Biochemist: The target is a DUF4926 domain-containing protein from Cytophagales, and the site is a patch of acidic strands with neighboring loops and a helix. The binder is an antibody Fv.

Target: MEKKFKLLDTVAILKEMPQHRVLSGQVGTIVEILSDVDYEVEFSDKNGETIAEFSVSADDLLLLHHSLEYSPK

Starting design: VH: EVQLQESGPSLVKPSQTLSLTCSVTGDSVSSYAWSWIRKFPGNKLEYMGYIAVSGSTYYHPSLKSRISITRDTSKNQYYLQLNSVTTEDTATYYCARYTLDYWGQGTSVTVSS VL: DIVLTQSPATLSVTPGDSVSLSCRASQSVLTNLHWYQQKSHESPRLLIKYITESMSGIPSRFSGSGSGTDFTLSINSVETEDFGMYFCQQRRRRSSTFGGGTKLEIK

Predicted starting complex, target first:
């Protein structure tokens, strides 16, 4: 079983979560791995304050790369 | 279906170590994060801590010096150790999946001389 | 060190009444507020996660509302099977605390 994301990965959420006041495309951080399909994601504002934290399916997340340098696998 | 069952002693003497086992069926203990919770006399619940999918552990700060949560994937079990117990540790102990959607039935533990 | 205060401690009602159970947090828990029912001699049961999300199989008469620090569990038309303890829980930053509970009992 392979995990799709790691702790502290930067991700974008691919769908709106109105109950959490999170828009599609908002950027979050993996803060816990719950299973191979569910992850706890933390969303912060521009000041670093947590504005939302909830579990998200891996299918609704996109891994973001914070480096500008291309490093082929 | 996921099922959890606590087992261990019902009576422990002060200063001893409380050791409990949670047997998990219907799911792999290595595929999820797992928690221990206790309920004191008077219906107060305390979240004790969890073991993450990675094997890392996280504990309630008031218990951090005395608690250990471990697992054994070959037996599909995870464990609670609570050192140096006092009568204030008398409670019903529950194992549960981290999201608290599945709970064991609970096991009553009395700490008394 | 987030304290959850539930009120009232005991709520006595007749079946058919509608009730609201309060949970107040000492600081914001965002949407990380969950509700549990515990009947006599049973384990807790998760009713509602993230303030408003009902778990599968939970009767529609249960609903959650609130935001930030003030949260409510509502039960429309209480049934005899609903009597027992109700707890709120928060789970921020790998920390978790429970409220002190509300006992829902027959009048």
């Amino acid at each position: 079983m392979e995990k799709k994301f790691k702790l502290l990965d930067t991700v974008a959420i691919l769908k709106e979560m109105p109950q959490h006041r999170v828009l599609s495309g908002q950027v979050g951080t993996i803060v816990e791995i719950l299973s191979d399909v569910d992850y706890e994601v933390e969303f912060s504002d521009k000041n670093g304050e947590t504005i939302a934290e909830f579990s998200v399916s891996a299918d609704d997340l996109l891994l973001l790369h914070h480096s500008l340098e291309y490093s082929p696998k | 279906e996921v099922q959890l069952q606590e087992s261990g002693p019902s009576l422990v003497k002060p200063s001893q170590t409380l050791s409990l086992t949670c047997s998990v069926t219907g799911d792999s203990v290595s595929s999820y994060a797992w928690s221990w919770i206790r309920k004191f006399p008077g219906n107060k619940l305390e979240y004790m801590g969890y073991i993450a999918v990675s094997g890392s552990t996280y504990y309630h700060p008031s218990l951090k010096s005395r608690i250990s949560i471990t697992r054994d994937t070959s037996k599909n079990q995870y464990y609670l150790q609570l050192n140096s117990v006092t009568t204030e540790d008398t409670a019903t102990y529950y194992c549960a999946r981290y999201t608290l959607d599945y709970w064991g039935q609970g096991t009553s533990v009395t700490v008394s001389s | 060190d987030i304290v959850l205060t539930q009120s009232p401690a005991t709520l006595s009602v007749t079946p058919g009444d509608s009730v609201s159970l309060s949970c107040r947090a000492s600081q914001s828990v965002l949407t990380n507020l969950h509700w549990y029912q515990q009947k006599s001699h049973e384990s807790p049961r998760l009713l509602i996660k993230y303030i408003t999300e009902s778990m599968s199989g939970i009767p529609s008469r249960f609903s959650g509302s609130g935001s930030g620090t003030d949260f409510t569990l509502s039960i429309n038309s209480v049934e005899t099977e609903d009597f027992g303890m109700y707890f709120c829980q928060q789970r921020r930053r790998r920390s978790s605390t429970f409220g002190g509970g509300t006992k829902l009992e027959i009048k």

How do they meet?

Structural biologist: All structures and binding effects here are computed, not measured. Numbering is sequential along each chain, not by an antibody scheme, and residues without a VH or VL label are the target's. VH starts against Glu32 through Ser35, while VL lies along Thr50 through Ser55 and reaches Gln19 and His20 in the helix.

Biochemist: What comes of glutamine in place of VH Tyr32, with tyrosine in place of VL Leu30?

Structural biologist: Predicted binding is reduced. VH Tyr32 originally rests on Ser35, and VL Leu30 on Thr50, Ile51 and Ala52. The variant cannot be placed reliably, so its contacts offer no explanation.

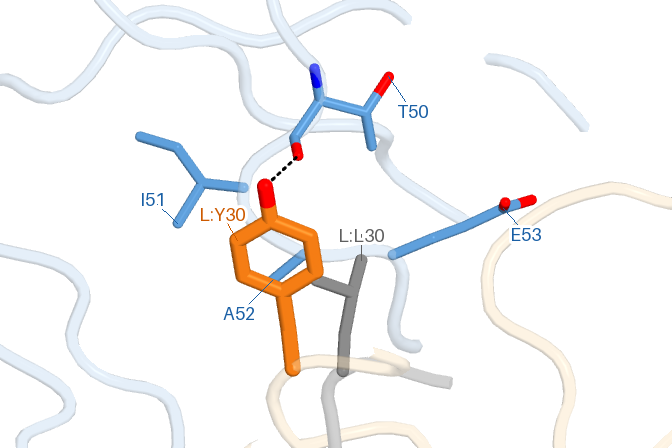
Tyrosine in place of VL Leu30 near Thr50, Ile51 and Ala52, with the old side chain gray, the new orange and the target's residues blue. The close-ups each come from a single predicted structure, whose polar contacts are dashed; only those that persist from model to model count as bonds in the text.

Biochemist: And glutamate in place of VH Tyr58, with arginine in place of VL Asn32?

Structural biologist: That is predicted to destabilize the complex greatly. VH Tyr58 only grazes Glu32, whereas VL Asn32 hydrogen-bonds to the Glu53 backbone. Arginine may be too long there, but no dependable pose emerges to show it.

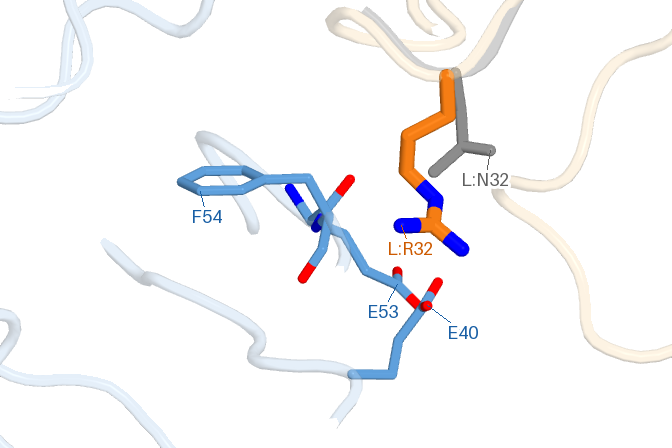
Arginine in place of VL Asn32, laid onto the earlier pose near Glu40, Glu53 and Phe54.

Biochemist: What about glutamate in place of VH Tyr32 and threonine in place of VH Val53?

Structural biologist: Predicted binding is sharply reduced, and the pose is uncertain. The original pair covers Ile33, Leu34 and Ser35. Added negative charge may suit this acidic target poorly, as may a hydroxyl beside its hydrophobic residues.

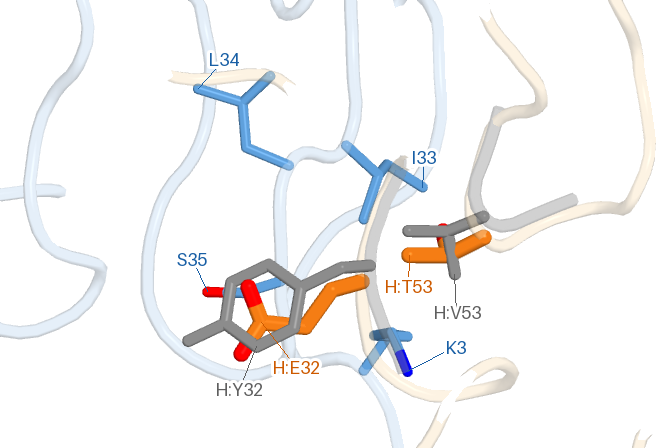
Glutamate in place of VH Tyr32 and threonine in place of VH Val53, near Ile33, Leu34 and Ser35.

Biochemist: How about glycine in place of VH Ser31 and valine in place of VL Leu30?

Structural biologist: Predicted binding is greatly improved, making this the best design so far. Where VH Ser31 hardly reaches the target, glycine makes a backbone-to-backbone hydrogen bond with Asp36. The shorter valine still lies against Thr50, Ile51 and Ala52. Elsewhere, VH Thr99 gains Leu34 and VL Thr31 loses His20. Smaller side chains may let the Fv settle differently, but neither substitution can take sole credit.

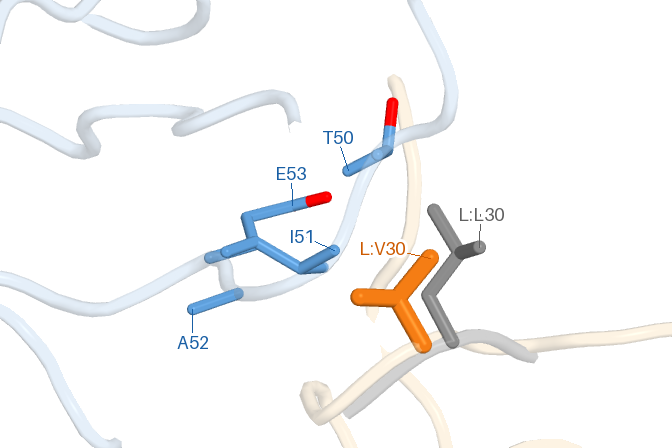
Valine in place of VL Leu30 near Thr50 through Glu53, with the old binder laid onto the new pose.

Biochemist: What happens with serine in place of VH Gly31 and arginine in place of VH Tyr98?

Structural biologist: The pair is predicted to stabilize the complex, and both carry forward. Serine keeps the backbone bond to Asp36, which therefore doesn't require glycine, and adds a side-chain bond. Arginine trades tyrosine's packing against Leu34 for a salt bridge with Glu32. Either could account for the gain.

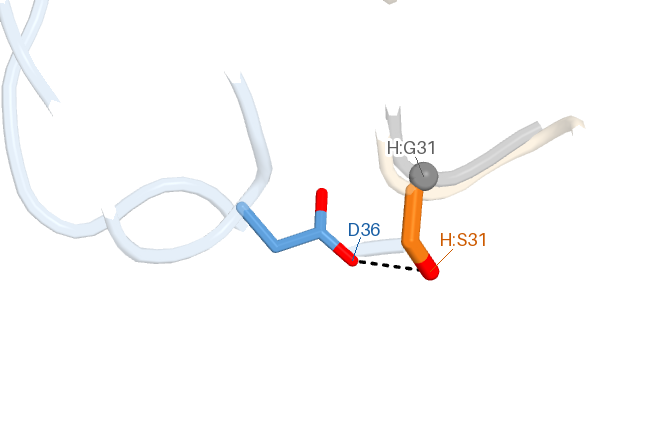
Serine in place of VH Gly31, beside Asp36.

Biochemist: And phenylalanine in place of VL Thr31, with histidine in place of VL Arg93?

Structural biologist: Predicted binding is greatly reduced, and the pose changes. Threonine touches Ala52 and bonds to the Glu53 backbone, but phenylalanine ends up against Leu7, Leu8 and Val31, perhaps because its ring doesn't fit the original spot. Histidine also loses arginine's salt bridge with Glu42.

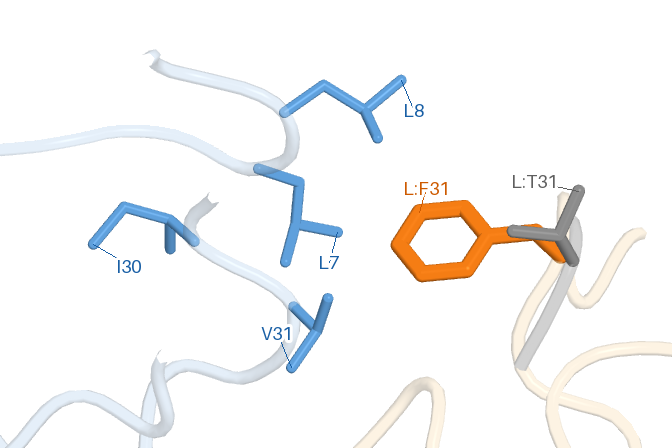
Phenylalanine in place of VL Thr31 near Leu7, Leu8 and Val31, with the old binder laid onto the new pose.

Biochemist: What does phenylalanine in place of VL Thr52 do?

Structural biologist: It improves predicted binding and joins the best design so far. Threonine just brushes Gln19 and His20, whereas phenylalanine lies against both and adds a backbone hydrogen bond to Gln19. The larger ring probably fills space beside the helix.

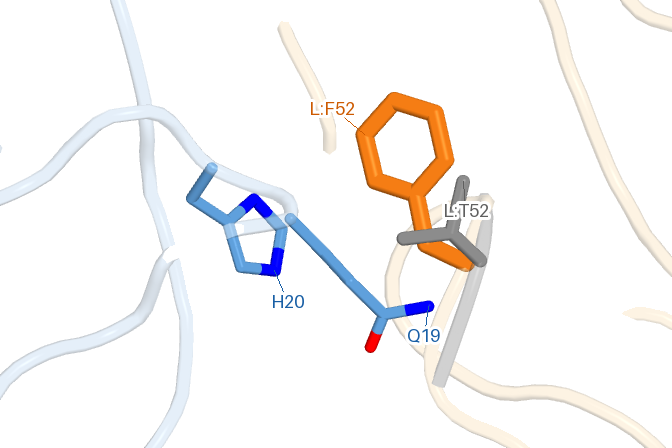
Phenylalanine in place of VL Thr52, beside Gln19 and His20.

Biochemist: How does the round with tyrosine in place of VH Val53 and leucine in place of VL Val30 go?

Structural biologist: Predicted binding is reduced. Tyrosine extends valine's Ser35 contact to Ile33 and Asp36, but VH Ser31 loses its bonds to Asp36. Leucine keeps Thr50 while giving up Ile51 and Ala52. Either loss might outweigh the added packing.

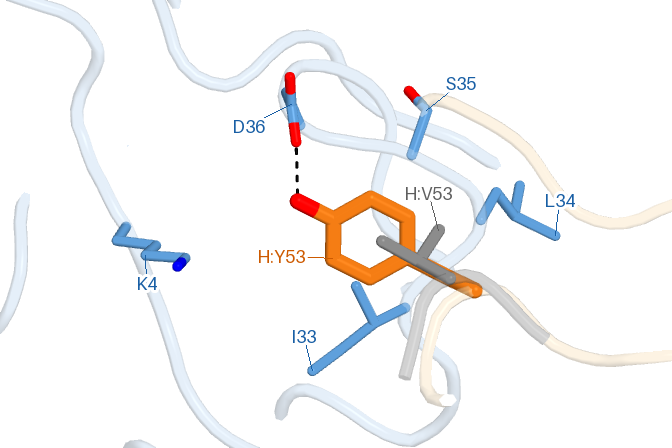
Tyrosine in place of VH Val53, near Ile33 through Asp36.

Biochemist: And arginine in place of VL Thr31, with isoleucine in place of VL Glu53?

Structural biologist: They are predicted to destabilize the complex markedly. Arginine keeps Ala52 but bonds to the backbone of His20 instead of Glu53. Isoleucine touches Gln19 and His20 yet cannot make glutamate's hydrogen bond to His20, and VL Phe52 loses Gln19. Disturbed bonding at strand and helix may be the cost.

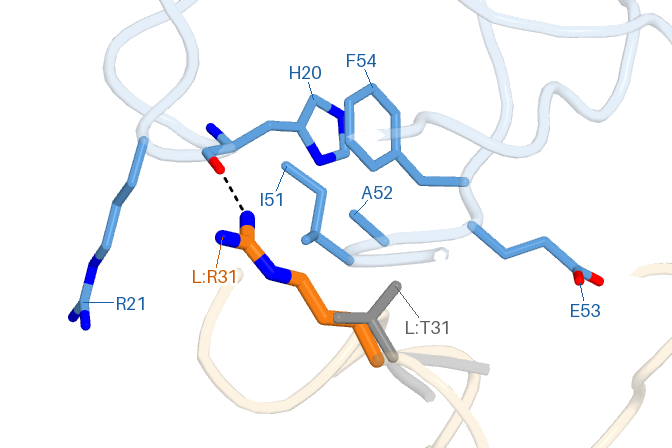
Arginine in place of VL Thr31, near His20, Ala52 and Glu53.

Biochemist: What of arginine in place of VH Tyr50 and lysine in place of VL Arg93?

Structural biologist: Predicted binding is much reduced, with no trustworthy pose. In the best design so far, VH Tyr50 only skims Glu32 and VL Arg93 no longer has a consistent partner, so the contacts don't explain this.

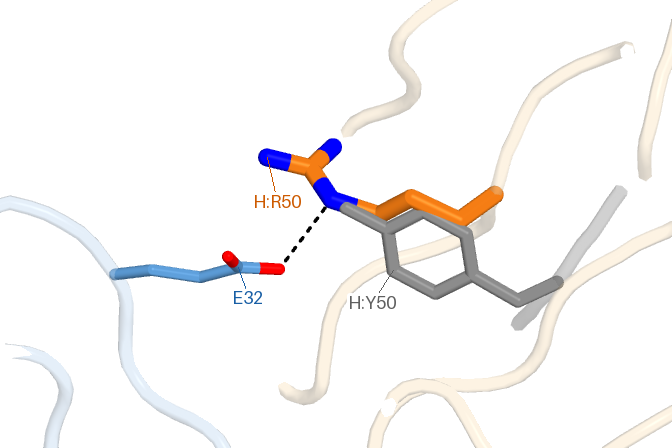
Arginine in place of VH Tyr50, near Glu32.

Biochemist: And asparagine in place of VL Glu53?

Structural biologist: That reduces predicted binding. Asparagine keeps a hydrogen bond to His20 and adds one to Gln19, but the backbone bond between VL Phe52 and Gln19 disappears. That bond, or glutamate's charge, may matter more than the new contact.

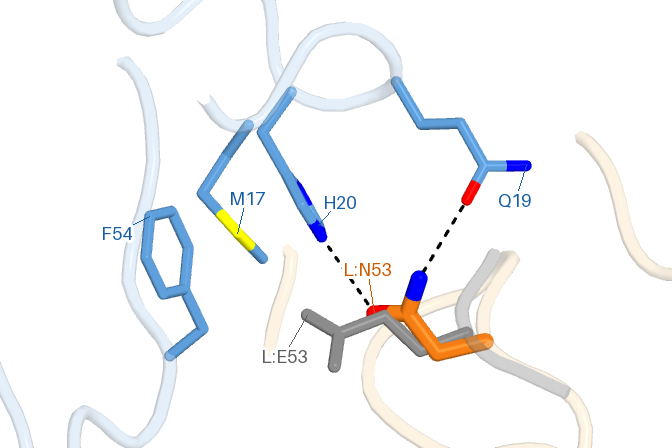
Asparagine in place of VL Glu53, near Gln19 and His20.

Biochemist: What about tyrosine in place of VL Arg92?

Structural biologist: Predicted binding is essentially unchanged, so arginine stays. Its salt bridges with Glu42 and Glu53 give way to a ring resting on Glu53. The packing may compensate, or the bridges may add little, since pairing charges means partly stripping them of water.

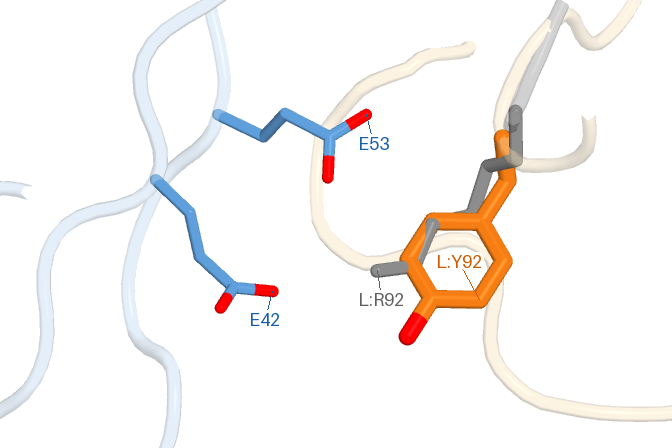
Tyrosine in place of VL Arg92, beside Glu42 and Glu53.

Biochemist: And tyrosine in place of VH Ser31, with tryptophan in place of VH Tyr32?

Structural biologist: These leave predicted binding about the same, and neither is kept. The new tyrosine preserves the backbone bond to Asp36 and replaces serine's side-chain bond with packing. Tryptophan spreads from Ser35 onto Leu34 and Asp38. This loop seems to have room for large rings without profiting from them.

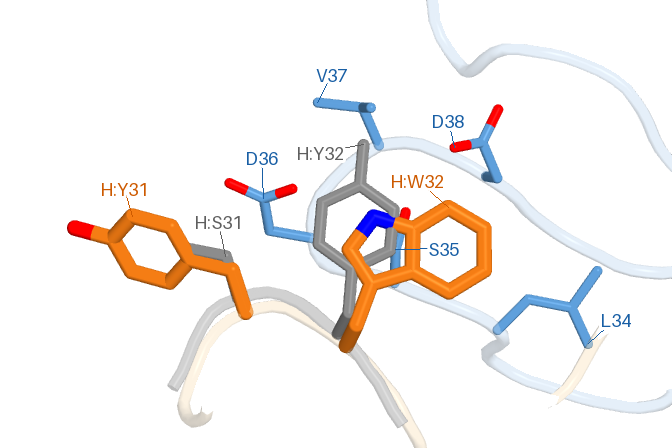
Tyrosine in place of VH Ser31 and tryptophan in place of VH Tyr32, along Leu34 through Asp38.

Biochemist: How do histidine in place of VH Val53 and leucine in place of VL Val30 fare?

Structural biologist: They are predicted to destabilize the complex. Histidine keeps Ser35 and gains a hydrogen bond to Asp36, while leucine reaches Glu53 but again loses Ile51 and Ala52. That recurring loss casts suspicion on leucine, though neither round isolates it.

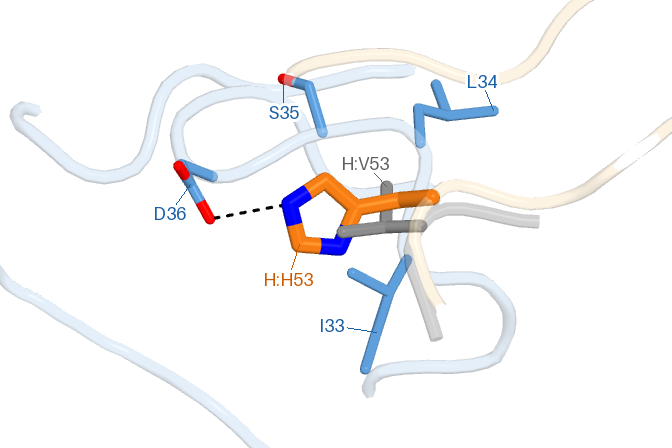
Histidine in place of VH Val53, near Ser35 and Asp36.

Biochemist: What follows from serine in place of VL Thr31?

Structural biologist: Predicted binding is effectively unchanged, and threonine stays. Serine loses the packing against His20 and Ala52 but retains the bond to the Glu53 backbone, suggesting that the hydroxyl matters more than the methyl group.

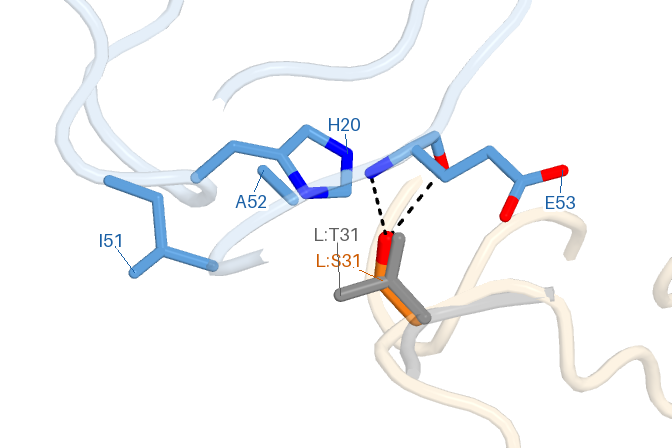
Serine in place of VL Thr31, near His20, Ala52 and Glu53.

Biochemist: And alanine in place of VH Ser31?

Structural biologist: Predicted binding holds about level, so serine remains. The side-chain bond to Asp36 goes while the backbone bond persists, so this hydroxyl appears dispensable.

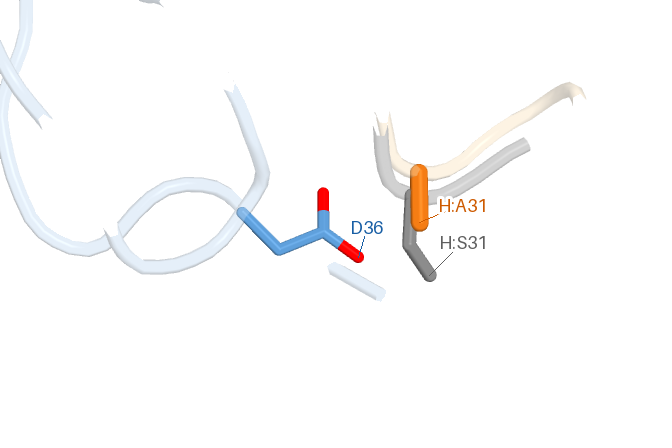
Alanine in place of VH Ser31, beside Asp36.

Biochemist: What about isoleucine in place of VH Val53, with glycine in place of VL Arg93?

Structural biologist: Predicted binding is roughly unchanged, and neither carries forward. Isoleucine adds Ile33 and Asp36 to valine's Ser35 contact. Glycine scarcely meets Glu32, but the arginine it replaces has no lasting contact to lose.

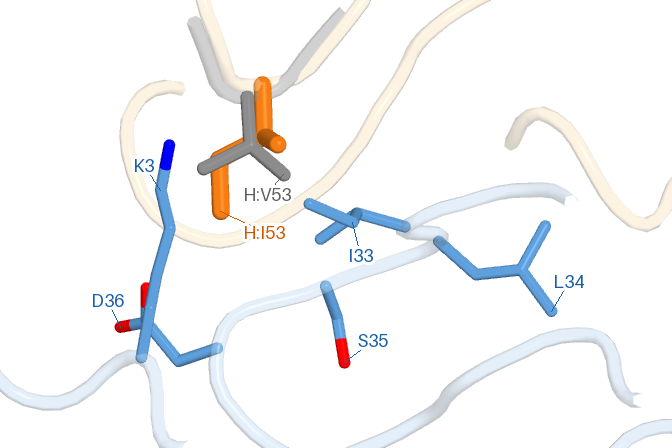
Isoleucine in place of VH Val53, near Ile33 through Asp36.

Biochemist: Which design is best overall?

Structural biologist: The one with arginine in place of VH Tyr98, valine in place of VL Leu30 and phenylalanine in place of VL Thr52. Predicted binding is greatly improved over the start, and the interface is modelled with confidence.

Final design: VH: EVQLQESGPSLVKPSQTLSLTCSVTGDSVSSYAWSWIRKFPGNKLEYMGYIAVSGSTYYHPSLKSRISITRDTSKNQYYLQLNSVTTEDTATYYCARRTLDYWGQGTSVTVSS VL: DIVLTQSPATLSVTPGDSVSLSCRASQSVVTNLHWYQQKSHESPRLLIKYIFESMSGIPSRFSGSGSGTDFTLSINSVETEDFGMYFCQQRRRRSSTFGGGTKLEIK

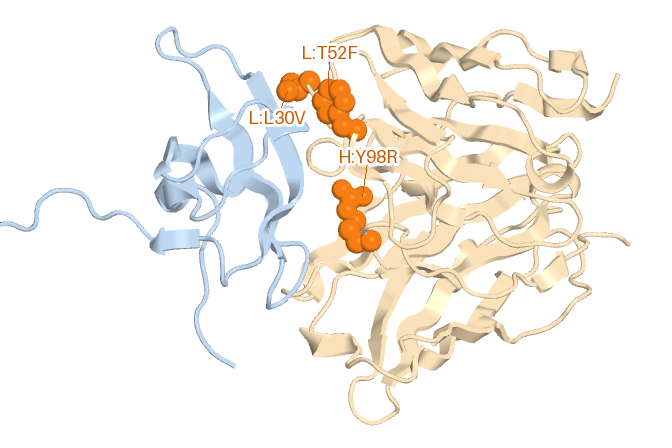
The whole final complex, with the target pale blue, the binder pale orange and side chains that differ from the start as orange spheres.

Biochemist: So what does this target want from a binder?

Structural biologist: The predictions favor hydrogen bonds to its backbone, supported by side chains that fit closely. Along Thr50 through Glu53, that means compact valine at VL 30 and threonine or serine at VL 31. At the helix, they favor aromatic VL Phe52 beside VL Glu53.

The acidic strands meet arginines, with VH Arg98 on Glu32 and VL Arg91 on Glu40, though tyrosine serves about as well as arginine at VL 92. VL Asn32 and VL Tyr50 also hydrogen-bond to Glu40, and that tyrosine lies along Glu53 through Ser55.

On the Leu34 to Asp36 loop, the backbones of VH 31 and VH 33 supply hydrogen bonds, and VH 31 accepts varied side chains. An aromatic at VH 32 and valine or isoleucine at VH 53 suit the models.

The predictions argue against asparagine at VL 53. Less certainly, because the substitutions come in pairs, they disfavor isoleucine there, bulk at VL 30 or VL 31, glutamine or glutamate at VH 32, and arginine at VL 32 or VH 50. Even on this acidic surface, positive charge seems to help only where it fits.